# Mutating a nanobody against a DUF1700 domain-containing protein

The nanobody covered a largely helical surface of a DUF1700 domain-containing protein from Pediococcus acidilactici, where acidic side chains lay beside aromatic and aliphatic ones. All structures and outcomes described here were computed predictions, and none was tested experimentally.

Target sequence: MHEYIDELKSHLTELTAEEQLDVINFYTEYLADAGIETYAAAVDKLGTPVQLARKVLADYSIKASQTMDDTCAQT

Starting nanobody: QVQLVESGGGLAQAGGSLRLSCAASGRSISDYSMAWFRQPPGKEREFVAAGSRSSGRTYYADSVKGRFTISRDNAKNTVYLQMNSLKPEDTAVYYCAAAKTVYRLLLGNADYWGQGTQVTVSS

The predicted pose of the binder on its target:
């Protein structure tokens, strides 16, 4: 079901368009490969879209450094 | 089906430079995002650098930003890591990795890994 993926995407606006596409394609493929077709089953496997988005943003921050665009964005 | 072989490791002095190479075979690296990881002695493997297959955008761990540069040569099917201003803490086994996207690489979920090349930096 696309509702889960669409909601996830709405929480990734801090990422670039390419990064958003990478994440969206990864979880679309993941859910399809696992045979997960309902929103509730996706939540059971991956957490809510908000919870998953927080983990994704943390993964980018922890592994790729938090300094990529910080000088331009805030302070 | 993709085989990755690292080379160019060895002993370097602090402040020195090395260039690592990762030769790929089986498939073109133009179909993959490519990354370098390293495993320091007694520590977990950690992300170093990645290059996106689609945009050529590069990503670096904070500890190497400004000192290391990832690049690729599609004609030679090879990825490079230029390591400048080396420090003793850069000592590790360096691994080449390939995946469909940078996000998979950030998760440590690569489709293919090389066997690693040792880099040792002495003061």
């Amino acid at each position: 079901m696309h509702e889960y993926i669409d909601e996830l995407k709405s929480h990734l606006t801090e990422l670039t368009a390419e990064e958003q596409l990478d994440v969206i394609n990864f979880y679309t493929e993941y859910l399809a490969d696992a045979g997960i077709e309902t929103y509730a089953a996706a939540v059971d496997k991956l957490g809510t879209p908000v919870q998953l988005a927080r983990k994704v943003l943390a993964d980018y921050s922890i592994k790729a450094s938090q300094t990529m665009d910080d000088t331009c964005a805030q302070t | 089906q993709v085989q990755l072989v690292e080379s160019g490791g060895g002993l370097a002095q602090a402040g020195g430079s090395l260039r690592l190479s990762c030769a790929a075979s089986g498939r073109s690296i133009s179909d993959y995002s490519m990354a370098w990881f390293r495993q320091p002695p007694g520590k977990e493997r950690e992300f170093v650098a990645a290059g996106s297959r689609s945009s050529g955008r590069t990503y670096y761990a904070d500890s190497v930003k400004g000192r290391f540069t990832i690049s690729r040569d599609n004609a030679k099917n090879t990825v490079y890591l230029q390591m400048n201003s080396l420090k003793p803490e850069d000592t590790a086994v360096y691994y080449c990795a390939a995946a469909k996207t940078v996000y998979r690489l950030l998760l440590g979920n690569a489709d293919y890994w090389g066997q690693g090349t040792q880099v040792t930096v002495s003061s």

Residues were numbered sequentially along each chain, without an antibody numbering scheme. The binder's CDR2 loop formed hydrogen bonds to target Glu18 and Glu19, while its CDR3 loop lay against target Asp22, Glu29 and a patch comprising Val23, Phe26, Tyr27, Val56 and Tyr60. Each step mutated the best design so far, termed the parent, and was compared with it.

## Serine 55 to asparagine and leucine 106 to tyrosine

Binder Ser55 hydrogen-bonded to target Glu18, and Leu106 rested against target Tyr60 and Lys63. In the variant carrying asparagine and tyrosine, respectively, the predicted interaction was greatly weakened. No reliable binding arrangement emerged, and the loss could not be assigned to either mutation.

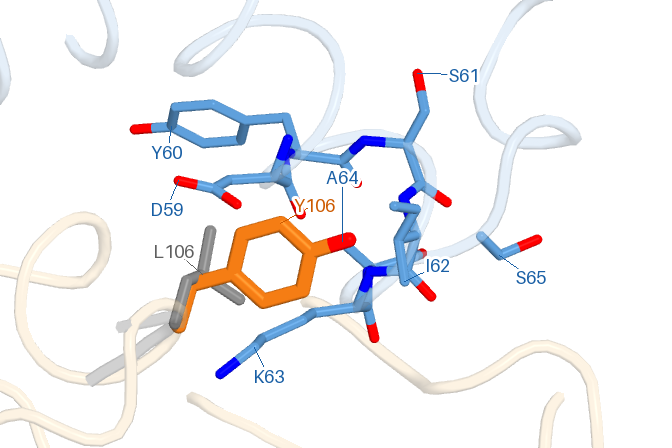
Leucine 106 to tyrosine, overlaid on the parent's pose near target Tyr60 and Lys63, with the old side chain gray, the new one orange and target residues blue. These views use one predicted model apiece and draw its polar contacts as dashes; the text goes by what most predictions agree on, which may be fewer bonds.

## Tyrosine 59 to aspartate

Binder Tyr59 formed a hydrogen bond to target Glu19. Mutating it to aspartate sharply reduced predicted binding. The variant could not be placed with confidence, plausibly because it had lost a large ring and brought negative charge toward a glutamate.

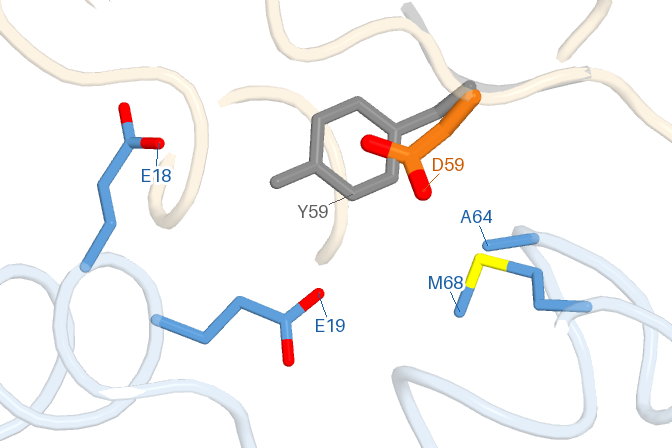
Tyrosine 59 to aspartate, overlaid on the parent's pose near target Glu18 and Glu19.

## Threonine 101 to aspartate

Binder Thr101 lay against target Asp22. Aspartate here left the nanobody a much weaker predicted binder. Its position on the target became uncertain, and repulsion between neighbouring carboxylates may have contributed.

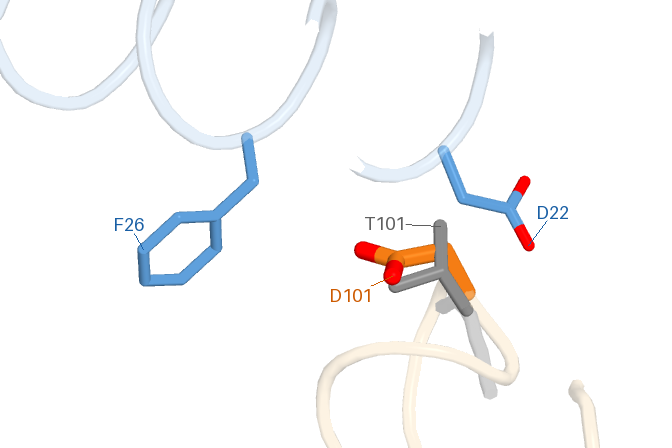
Threonine 101 to aspartate, overlaid on the parent's pose near target Asp22 and Phe26.

## Tyrosine 103 to phenylalanine

Binder Tyr103 nestled among target Val23, Phe26, Tyr27, Val56 and Tyr60, and hydrogen-bonded to Tyr27. With phenylalanine, the nanobody was predicted to bind about as well as before, and the parent was retained. Phe103 kept the packing without the hydrogen bond, suggesting that the ring mattered more than its hydroxyl.

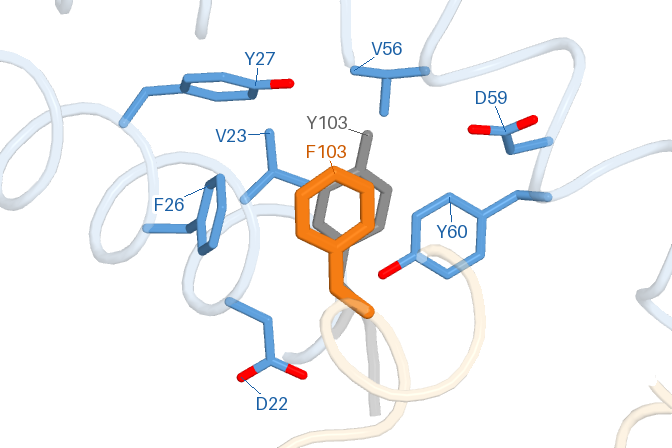
Tyrosine 103 to phenylalanine among target Val23, Phe26, Tyr27, Val56 and Tyr60.

## Threonine 101 to serine

This step removed a methyl group from binder Thr101, beside target Asp22. For predicted binding, serine was beneficial, and the variant became the parent. Ser101 still touched Asp22, so the contacts did not explain the gain, although a smaller side chain may have fitted more easily.

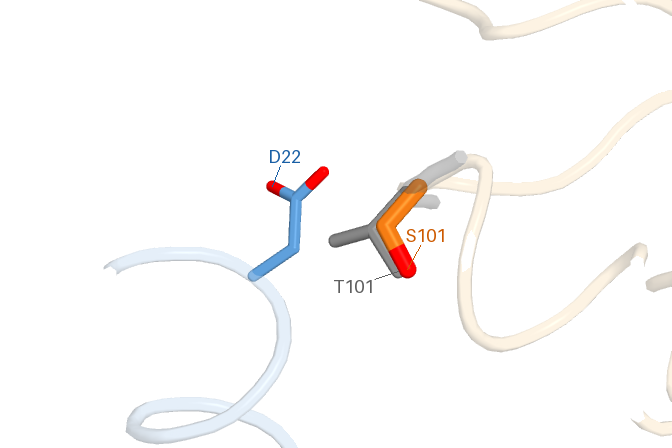
Threonine 101 to serine beside target Asp22.

## Serine 101 to arginine

Binder Ser101, in contact with target Asp22, was next exchanged for a long, positively charged residue. In the arginine variant, the modelled interaction was severely weakened. Arg101 reached target Asp22, Asn25 and Phe26 and formed a salt bridge with Glu29, while binder Tyr103 gained hydrogen bonds to target Asp22 and Asp59. However, binder Arg104 lost its own bridge to Glu29. The added contacts apparently could not offset that loss or the extra bulk.

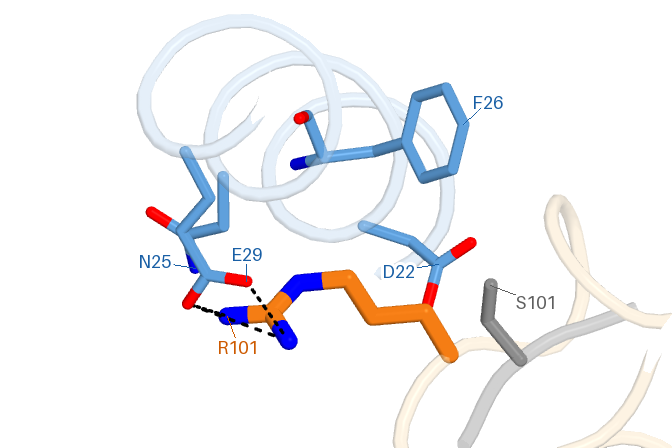
Serine 101 to arginine with target Asp22, Asn25, Phe26 and Glu29.

## Tyrosine 103 to isoleucine

The ring of binder Tyr103 occupied the target's patch of valines and aromatic residues. Substituting isoleucine strongly reduced predicted binding. No dependable complex was obtained, which suggested that a short, branched side chain could not replace the flat ring, despite being hydrophobic.

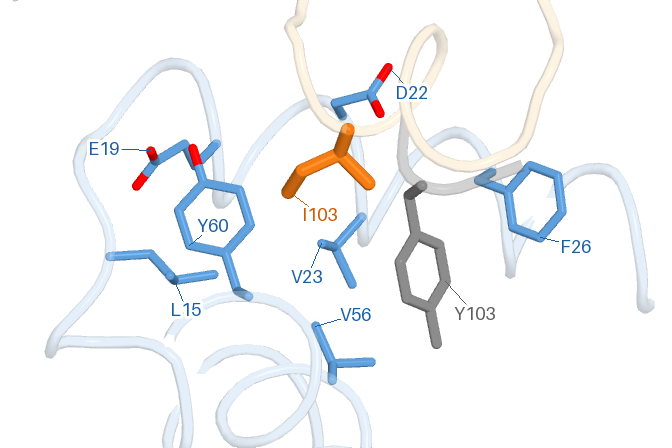
Tyrosine 103 to isoleucine near target Val23, Phe26, Val56 and Tyr60.

## Valine 102 to leucine

Binder Val102 only grazed target Asp22. Leucine left the nanobody a weaker binder in the prediction. Leu102 met target Tyr60, and both its backbone and binder Ser101 hydrogen-bonded to Asp22. The nanobody shifted, however, separating its Tyr59 from target Ala64 and its Leu106 from target Lys63. Accommodating the longer side chain probably cost more than it returned.

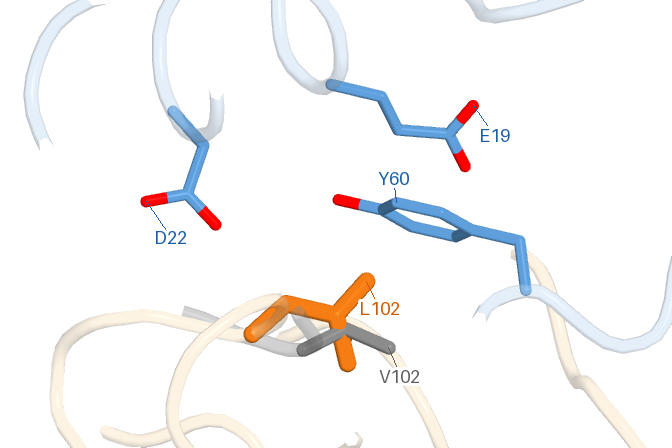
Valine 102 to leucine near target Glu19, Asp22 and Tyr60.

## Tyrosine 103 to tryptophan

Binder Tyr103, seated in the hydrophobic patch and bonded to target Tyr27, was replaced by a larger aromatic residue. With tryptophan, the nanobody ended up with far worse predicted binding. It found no well-defined placement, perhaps because the fused rings exceeded the available space.

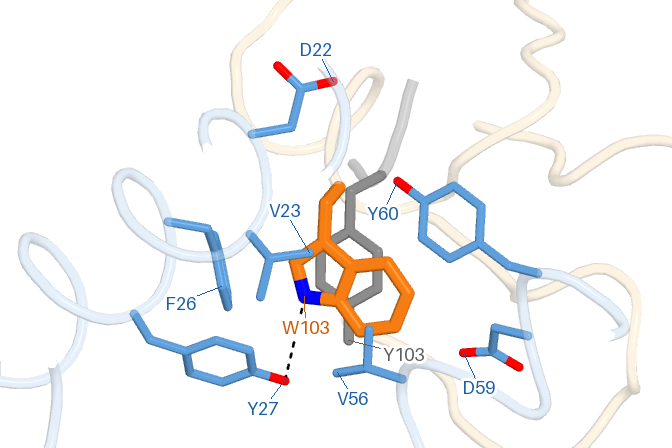
Tyrosine 103 to tryptophan among target Val23, Phe26, Tyr27 and Tyr60.

## Asparagine 109 to methionine

Binder Asn109 had no persistent contact with the target. For predicted binding, mutation to methionine was beneficial, and it joined Ser101 in the parent. Met109 reached target Phe26, which binder Tyr103, Arg104 and Leu107 already touched. Its flexible, nonpolar side chain probably buried more of that ring.

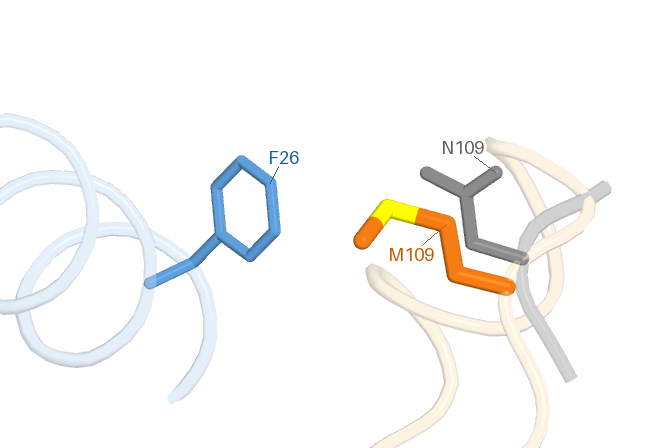
Asparagine 109 to methionine beside target Phe26.

## Serine 52 to valine

Binder Ser52 donated a hydrogen bond to target Glu18. In the valine variant, the computed interaction was greatly weakened. Val52 scarcely reached Glu18, and binder Ser55 also lost its bond to that residue. A branched, nonpolar group likely disrupted the arrangement of donors around the carboxylate.

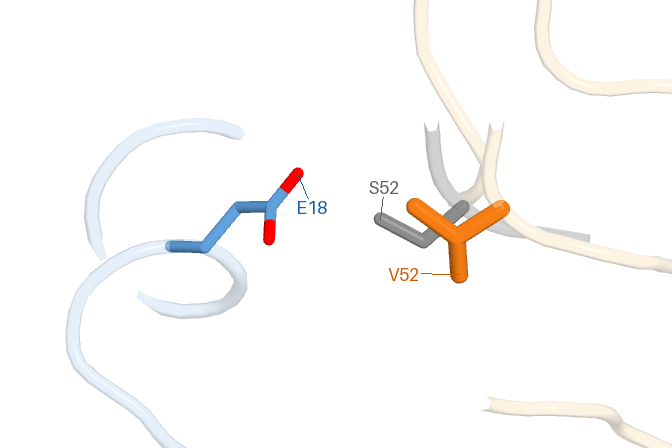
Serine 52 to valine beside target Glu18.

## Serine 54 to asparagine and leucine 106 to tyrosine

Binder Ser54 hydrogen-bonded to target Glu18, while Leu106 contacted target Tyr60 and Lys63. Introducing asparagine and tyrosine, respectively, sharply reduced predicted binding. Asn54 touched Glu18 without a hydrogen bond, and Tyr106 kept only the contact with Lys63. Either loss could have been responsible, since neither mutation was examined alone.

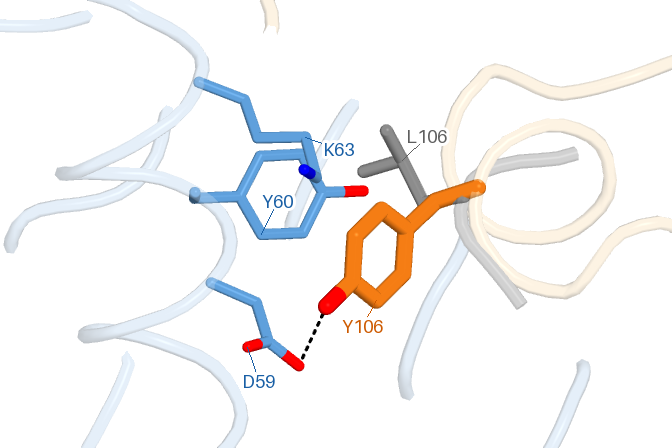
Leucine 106 to tyrosine near target Asp59, Tyr60 and Lys63.

## Tyrosine 59 to serine

In this parent, Tyr59 bonded to target Glu19 and leaned on target Tyr60, Lys63 and Ala64. Serine left the nanobody a far weaker predicted binder. Ser59 made no lasting contact despite its hydroxyl. Like aspartate earlier, it presumably lacked tyrosine's reach and packing surface.

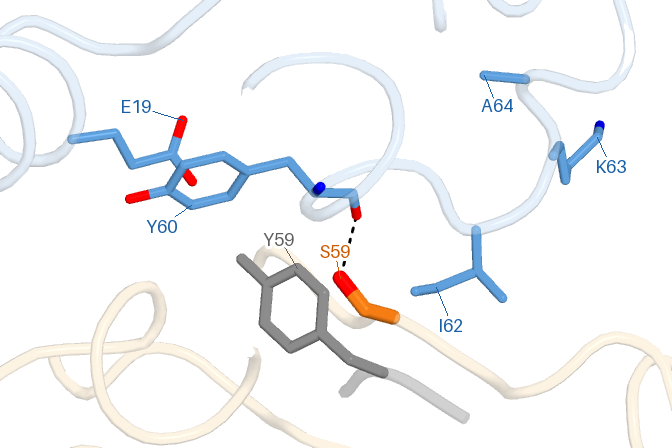
Tyrosine 59 to serine near target Glu19, Tyr60, Lys63 and Ala64.

## Arginine 53 to serine and serine 54 to glycine

Binder Arg53 merely brushed target Glu18, whereas Ser54 hydrogen-bonded to it. With serine at 53 and glycine at 54, the nanobody was predicted to bind better, and both mutations entered the parent. Ser53 made no consistent contact, but the backbones of Gly54 and Ser55 now bonded to Glu18. Glycine's flexibility may have let the loop turn its amides toward the carboxylate, although the two mutations' contributions were not separated.

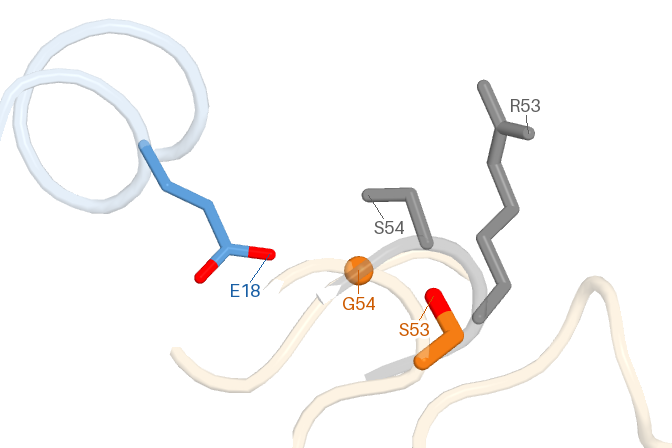
Arginine 53 to serine and serine 54 to glycine beside target Glu18.

## Serine 101 to asparagine and methionine 109 to asparagine

Binder Ser101 and Met109 contacted target Asp22 and Phe26, respectively. For predicted binding, asparagine at both positions was very harmful. The nanobody shifted, Asn101 only skimmed target Asp22 and Tyr60, and Asn109 had no stable partner. Binder Arg104 also lost its salt bridge to target Glu29. Reversing the earlier gain at 109 probably contributed, as may the greater bulk at 101.

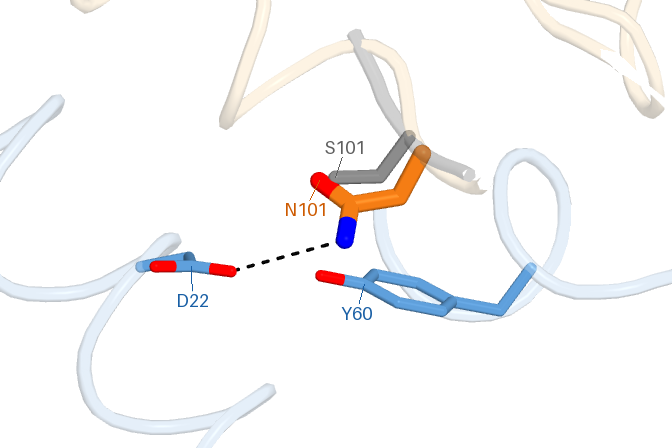
Serine 101 to asparagine near target Asp22 and Tyr60, with the parent overlaid on the new pose.

## Tyrosine 59 to phenylalanine and tyrosine 103 to histidine

Binder Tyr59 bonded to target Glu19 and touched Tyr60 and Lys63, while binder Tyr103 filled the hydrophobic patch and bonded to target Tyr27. In the variant with phenylalanine and histidine, respectively, the predicted interaction was greatly weakened. No trustworthy arrangement remained to interpret. The missing hydroxyl at 59, the smaller and more polar ring at 103, or both could have been responsible.

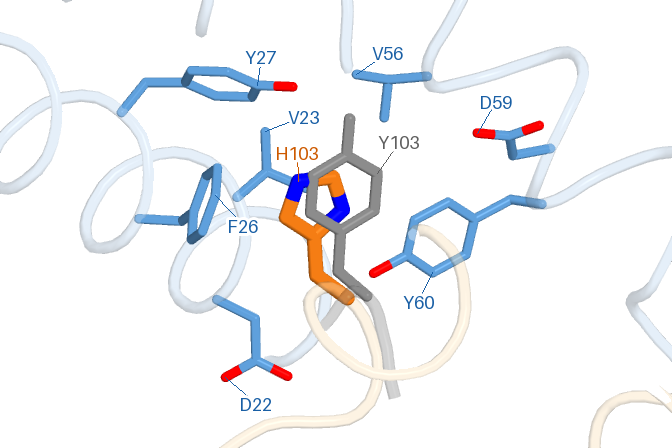
Tyrosine 103 to histidine among target Val23, Phe26, Tyr27, Val56 and Tyr60.

## The final design and the target's preferences

The best design combined arginine 53 to serine, serine 54 to glycine, threonine 101 to serine and asparagine 109 to methionine. It was predicted to bind far better than the starting nanobody, with a confidently modelled interface.

Final nanobody: QVQLVESGGGLAQAGGSLRLSCAASGRSISDYSMAWFRQPPGKEREFVAAGSSGSGRTYYADSVKGRFTISRDNAKNTVYLQMNSLKPEDTAVYYCAAAKSVYRLLLGMADYWGQGTQVTVSS

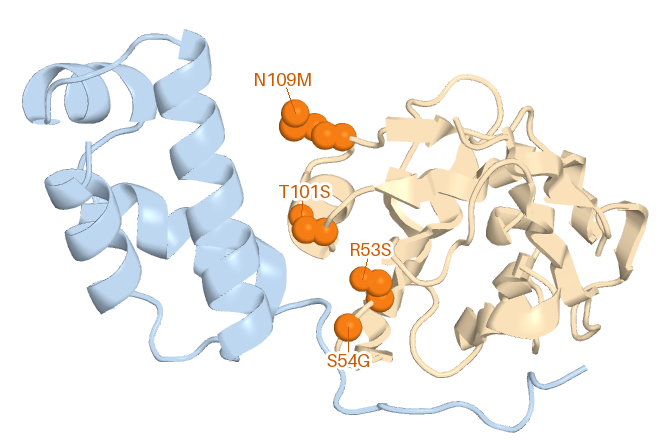
The final complex, with the target pale blue, the binder pale orange and side chains differing from the start shown as orange spheres.

On the target's hydrophobic patch, the predictions favored a six-membered aromatic ring at binder position 103, either tyrosine or phenylalanine, with methionine at 109 extending the cover over target Phe26. Beside target Asp22, they favored a small, neutral residue at 101, with serine the best of those tried. Binder Arg104 paired with target Glu29, Leu107 covered target Phe26, and Leu106 met target Tyr60 and Lys63, although none of these three was mutated alone.

At target Glu18, the predictions favored compact hydrogen-bond donors, supplied by binder Ser52, Ser55 and the backbone of a loop containing Ser53 and Gly54. Binder Tyr59 provided both the reach to target Glu19 and a ring for packing. Two unmutated binder residues completed the interface: Arg57 formed a salt bridge with target Glu19, and framework Phe47 touched target Lys63.

The predictions disfavored short side chains at binder position 59, valine at 52, charged or bulky residues at 101, leucine at 102, and isoleucine or tryptophan at 103. Tyrosine at 106 remained suspect, having appeared only in unfavorable pairs. Larger side chains that gained contacts while displacing established ones made the predicted binding worse.